The starting design was a 64-residue minibinder with no reliably predicted way of sitting on its target, a TonB C-terminal domain-containing protein from Bacteroidota.

Target: MSCDFFQKKKLAEEEMIDTIIDYKSVDTFPLFPDCDSIPSHEKQRVCSQIKLSEHIFASLSESNIITARKVADTVRVKLLVSSSGKVSLTNVEMSDNLLKQIPTIDSLLKNSIATMPVLKPALKRGIPVATEFSLPIVIVN

Starting binder: LKIFFYWSLSDEDEKEMEKPIKELLKLVAKGNYDEAEKLFEKRAKKSSGHFYEIFLHTLQKQKQ

Predicted starting complex, target first:
Amino acid sequence: MSCDFFQKKKLAEEEMIDTIIDYKSVDTFPLFPDCDSIPSHEKQRVCSQIKLSEHIFASLSESNIITARKVADTVRVKLLVSSSGKVSLTNVEMSDNLLKQIPTIDSLLKNSIATMPVLKPALKRGIPVATEFSLPIVIVN
Amino acid sequence: LKIFFYWSLSDEDEKEMEKPIKELLKLVAKGNYDEAEKLFEKRAKKSSGHFYEIFLHTLQKQKQ
């Protein structure tokens, strides 16, 4: 009883922590440290969304991307914030034309995410959980 | 090079953004950045969603 109970509880907790929860289903969105003092959960989420966008924008802007032809396309980035608050890039989706015009974009995005600070993880019923979300990035030249 | 962000909160929110993003691309392609900013400022004031705020923030940074 006791050994099986502890193993089942430990396995369930690990499965819940390792289970990726849609960001709309969590009680709190992952937070940048600067966003923690905001008294509204909704405004905290917006603060974190803005800071995520600003971080990636700064990285791409510093790279001085130049395209030979006009581009108007969307890169869809999937980000995972682990139950420990580590941000990782799980998927990048783009058109063949955009990849042809900006062949380094995958590495630029990976490097940008690699310098992301550790966030406060998402919470579900008070428990840190992994959460995944999409960030569409529109690129125009 | 111009870079814009928006957040999809749901399938309904993504559908809601589809038309405004197409309008944005048309305006930006013609060089009408001020018109695009005014359009999205108006939508941000009328909408309870915050994705227009994030978009507007990145648009304003790129004008500078």

All structures and outcomes here were computed, and none was measured.

## Design 1

Changing K to Y at position 2, Y to F at position 6 and W to F at position 7 likely tightened binding. The binder's first strand now paired with a target strand, Y2 and F6 making backbone hydrogen bonds to target V140 and P136. Binder F7 nestled against target Q49, L52 and L135. No substitution could be credited alone, and all three were carried forward as the current lead.

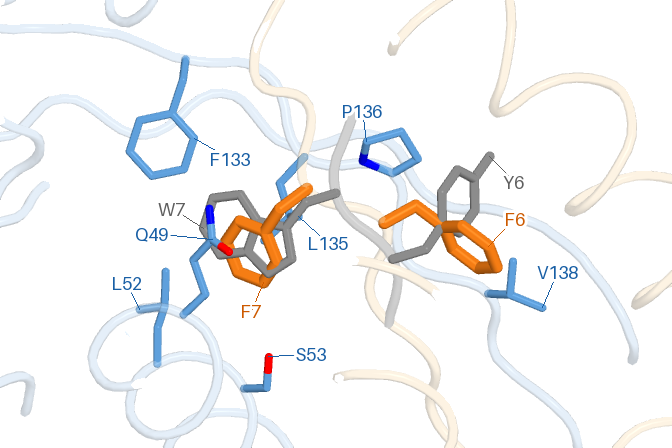
W to F at position 7 and Y to F at position 6 (old side chains gray, new orange), with target Q49, L52, L135 and P136 in blue. In every panel, a dashed line is a polar contact in that particular model; some don't hold up in repeat predictions, and the text doesn't count them.

## Design 2

After L to F at position 1 and S to G at position 8, predicted affinity was lower than the lead's. Binder F1 left target L60 for I65, T67 and I139, while G8 kept a hydrogen bond to target Y23. Salt bridges to target K24 disappeared, and glycine may have made the strand too flexible.

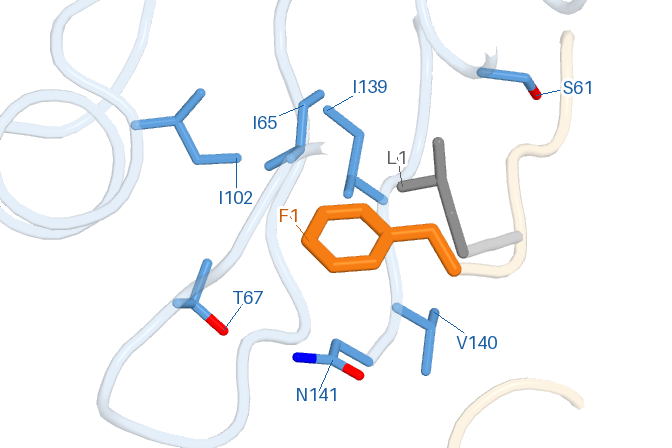
L to F at position 1, with target I65, T67, I139 and N141.

## Design 3

F to M at position 4, L to K at position 25 and K to Q at position 61 rendered the modelled binder less sticky. M4 kept its predecessor's contacts, and K25, in the first helix, exchanged packing against target D73 for a hydrogen bond to T74. Binder Q61 reduced a salt bridge with target E54 to a hydrogen bond, one possible cost among several.

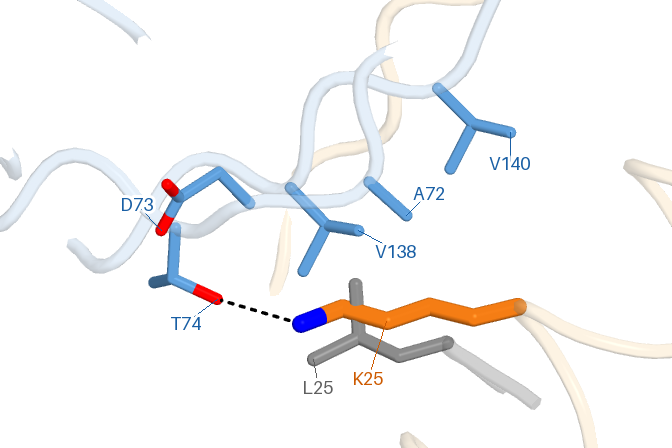
L to K at position 25, with target A72, D73, T74 and V138.

## Design 4

F to L at position 4, F to Y at position 6 and L to E at position 9 likely made a looser binder. L4 kept its backbone bond but stopped packing against target V138 and V140. Binder E9 gained a salt bridge to target R45, while bridges to target K24 were lost. The losses apparently outweighed the gains.

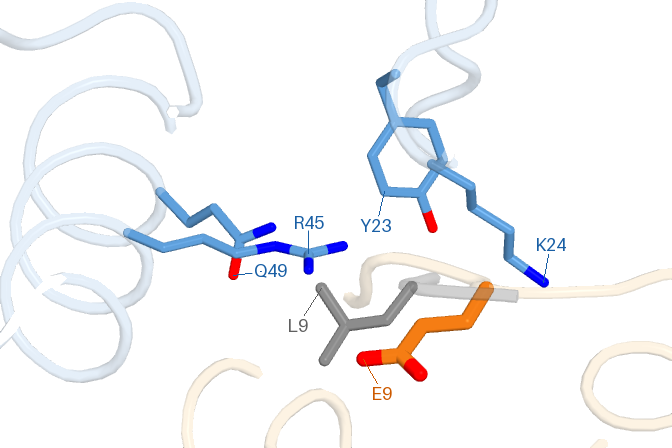
L to E at position 9, with target Y23, K24 and R45.

## Design 5

After K to R at position 61, computed affinity fell. This third-helix residue still paired with target E54, so its own contacts did not explain the decline. Elsewhere, binder L1 and E14 lost touch with target L60 and K24, respectively.

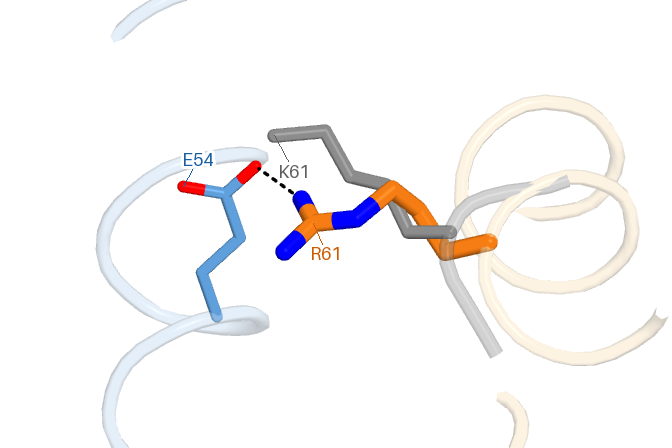
K to R at position 61, with target E54.

## Design 6

L to Y at position 1, F to Y at position 5 and Q to H at position 62 left the binder far less sticky in the prediction, with no dependable pose. Binder F5 had sat among target S53, I56, L135 and I137. A hydroxyl may be costly in that mostly nonpolar pocket, though its effect was not isolated.

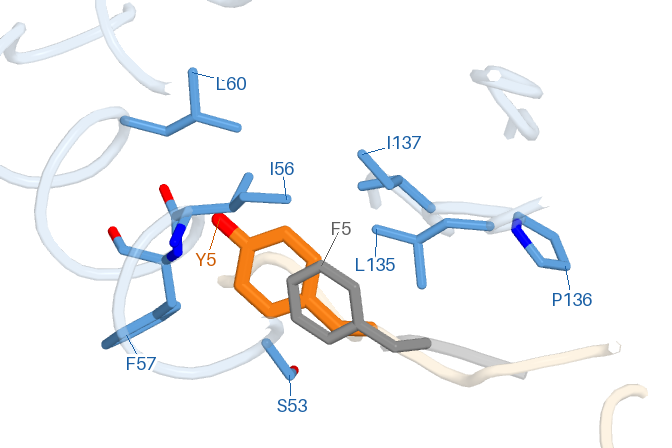
F to Y at position 5, with target S53, I56, L135 and I137.

## Design 7

Y to F at position 2 and L to E at position 9 likely gave a tighter binder than the current lead, still design 1. F2 preserved the backbone bond to target V140. In the loop after the binder's strand, leucine had merely rested against target R45, whereas glutamate also met its positive charge in a salt bridge. Both substitutions entered the lead.

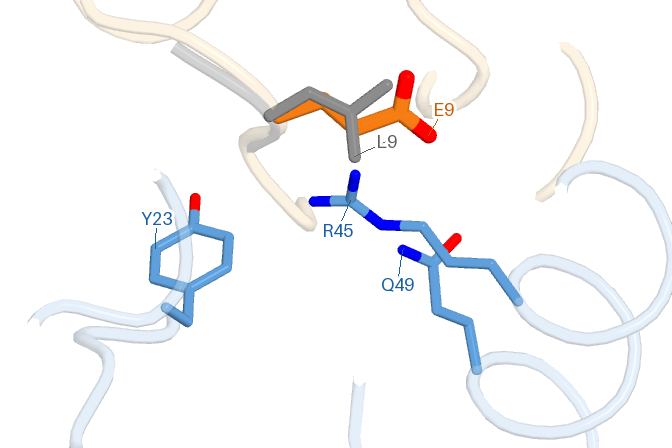
L to E at position 9, with target Y23, R45 and Q49.

## Design 8

After S to I at position 8, predicted affinity was higher. Serine had hydrogen-bonded to target Y23. Isoleucine instead made a backbone bond to target S134 and lay against S134 and P136. Side chains branched near the backbone favor strands, which may explain the extended pairing. This design became the current lead.

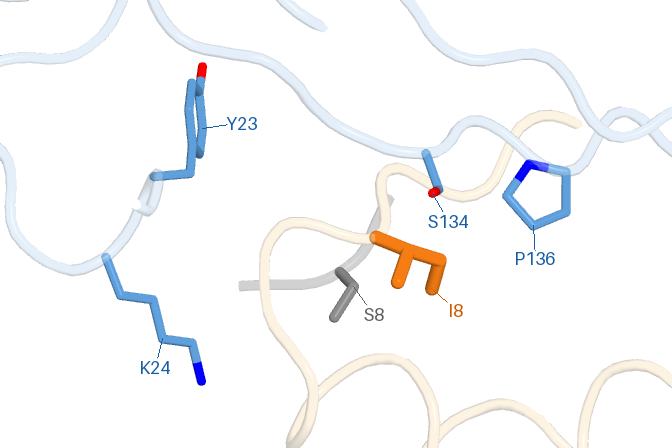
S to I at position 8, with target Y23, S134 and P136.

## Design 9

F to I at position 5 rendered the modelled binder much less sticky. Both side chains touched target S53, I56, F57, L135 and I137, so the partners alone did not explain the drop. The smaller isoleucine probably filled this pocket between helix and strand less completely than a flat ring.

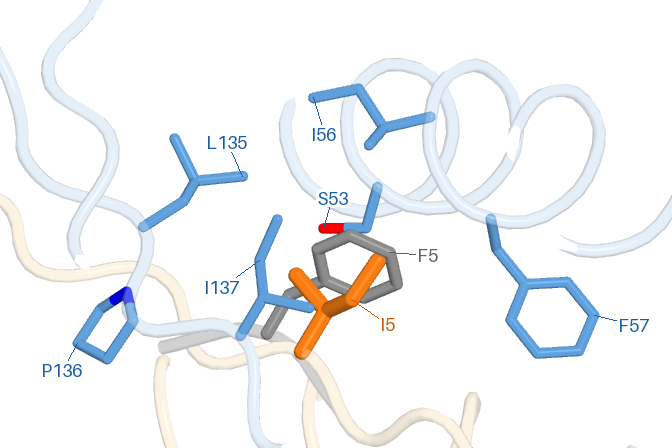
F to I at position 5, with target I56, F57, L135 and I137.

## Design 10

H to E at position 50 likely loosened binding greatly. Histidine, in the third helix, had leaned on target R45. Glutamate formed a salt bridge there but also approached the negative target E42, and that repulsion may have outweighed the attraction.

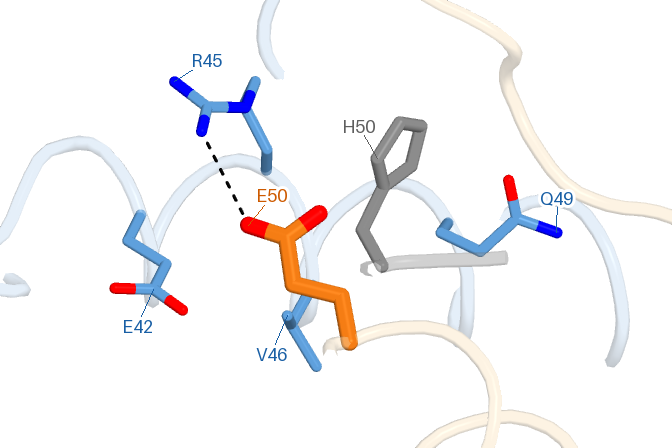
H to E at position 50, with target E42, R45 and V46.

## Design 11

After E to S at position 14, computed affinity was far lower. The first helix lost its salt bridge to target R76, and serine only grazed target P136. The binder shifted and its F6 lost a backbone bond, suggesting that the bridge had helped hold the strand in place.

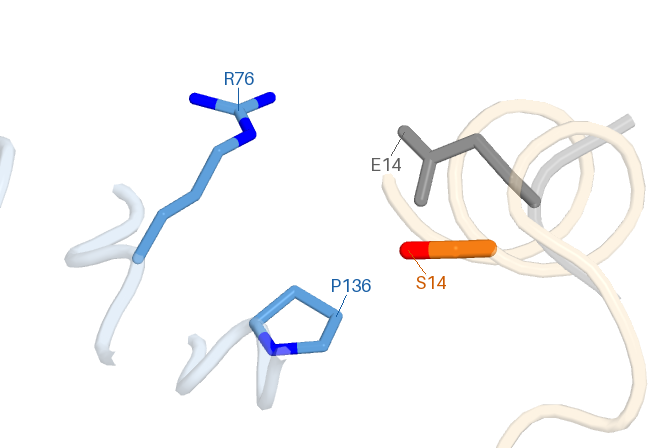
E to S at position 14, with target R76 and P136.

## Design 12

Reverting E to L at position 9 was predicted to make the binder far less sticky. Glutamate had touched target Y23, paired with R45 and hydrogen-bonded to Q49, while leucine scarcely reached them. Backbone bonds from binder F6 and I8 also disappeared. This single substitution supported a role for the glutamate in design 7's gain.

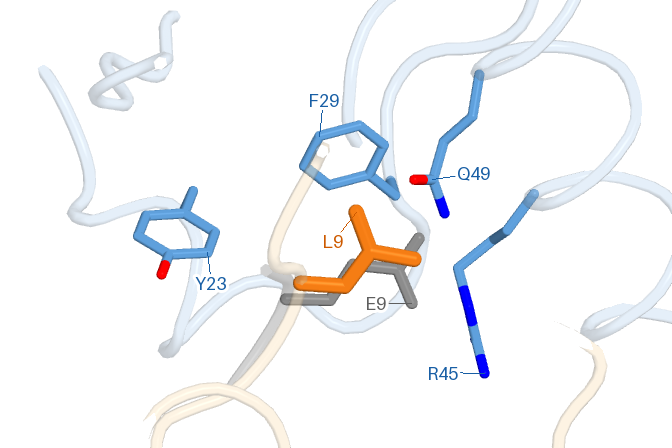
E to L at position 9, with target Y23, R45 and Q49 and the old binder overlaid on the new pose.

## Design 13

K to I at position 22, K to Q at position 26 and A to Q at position 29 likely made a much looser binder. These first-helix positions had hardly engaged the target. Now I22 met target A72 and V138, and both glutamines met target V140. However, binder F4, F5 and F6 each lost a contact, so the helix may have gained at the strand's expense.

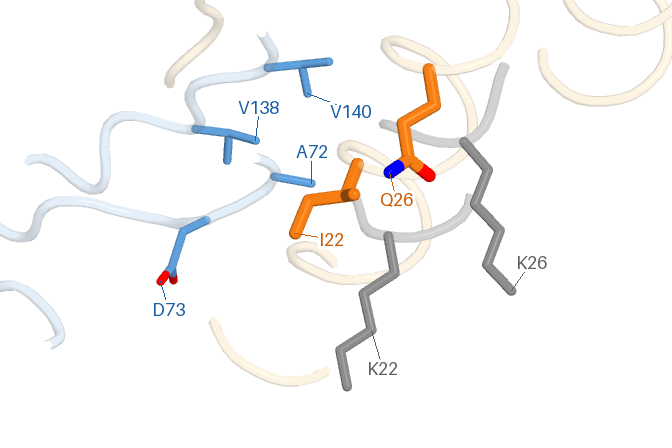
K to I at position 22 and K to Q at position 26, with target A72, V138 and V140 and the old binder overlaid on the new pose.

## Design 14

After F to I at position 5, A to Q at position 29 and K to R at position 61, predicted affinity dropped sharply. Binder Q29 reached target A72, and R61 reached target F57. Those additions apparently could not offset isoleucine at position 5, which again kept its neighbors but had already proved costly alone.

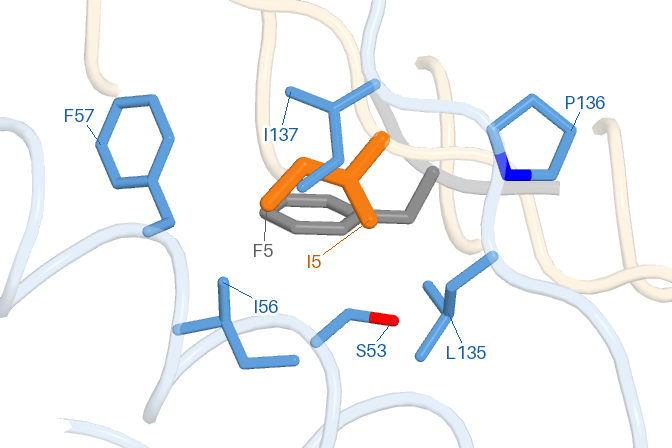
F to I at position 5, with target S53, I56, F57 and I137.

## Design 15

E to D at position 14 left the modelled binder far less sticky. Aspartate kept the charge but lost the salt bridge to target R76 and found no lasting partner. Being one carbon shorter, it probably could not reach. Together with the serine result, this suggested a need for both charge and length.

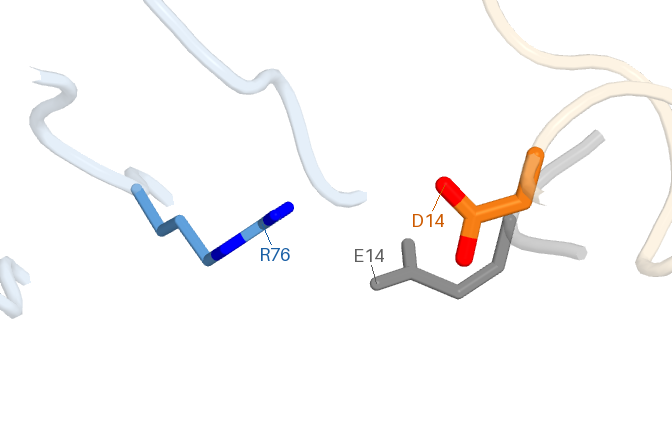
E to D at position 14, with target R76.

## Design 16

L to V at position 1, I to Y at position 3 and F to L at position 7 likely weakened binding greatly, and the binder could no longer be placed with confidence. Its I3 had touched target F57 and L60, and its F7 target Q49, L52, F133 and L135. Crowding the first site or underfilling the second was plausible, but neither was tested alone.

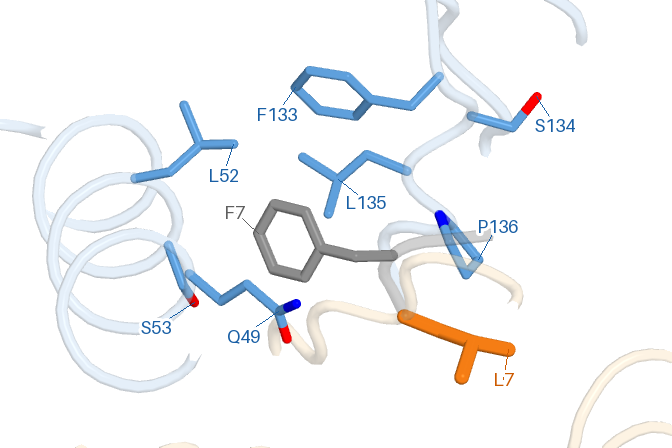
F to L at position 7, with target Q49, L52, F133 and L135.

## Design 17

After F to M at position 4, expected affinity was lower. The backbone bond to target V138 survived, but packing against that valine did not. As leucine had hinted in design 4, a broad ring seemed to cover this surface better.

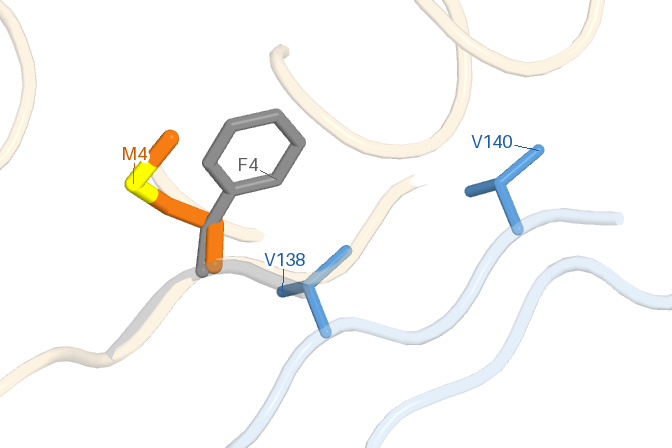
F to M at position 4, with target V138 and V140.

## What the predictions favored

Design 8 was the best overall, predicted to bind far better than the start. It carried F at positions 2, 6 and 7, I at position 8 and E at position 9.

Final binder: LFIFFFFIESDEDEKEMEKPIKELLKLVAKGNYDEAEKLFEKRAKKSSGHFYEIFLHTLQKQKQ

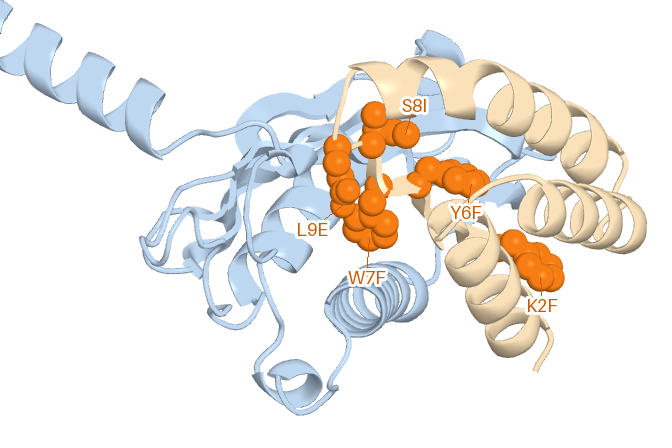
The whole final complex, with the target pale blue, the binder pale orange and side chains that differ from the start as orange spheres.

The predictions favored a nonpolar binder strand whose positions 2, 4, 6 and 8 paired through the backbone with target V140, V138, P136 and S134. On one face, phenylalanines at 5 and 7 fitted between the target's helix and strand. On the other, phenylalanines at 4 and 6 and isoleucine at 8 covered target V138, P136 and S134. Beside this core, glutamates at binder positions 9 and 14 paired with target R45 and R76.

They disfavored giving up the rings at positions 4 and 5, removing the charge at 9 or 14, shortening the acid at 14, and placing an acid at 50 near target E42. Arginine in place of lysine at 61 also fared worse, as did extra helix contacts that came with losses along the strand.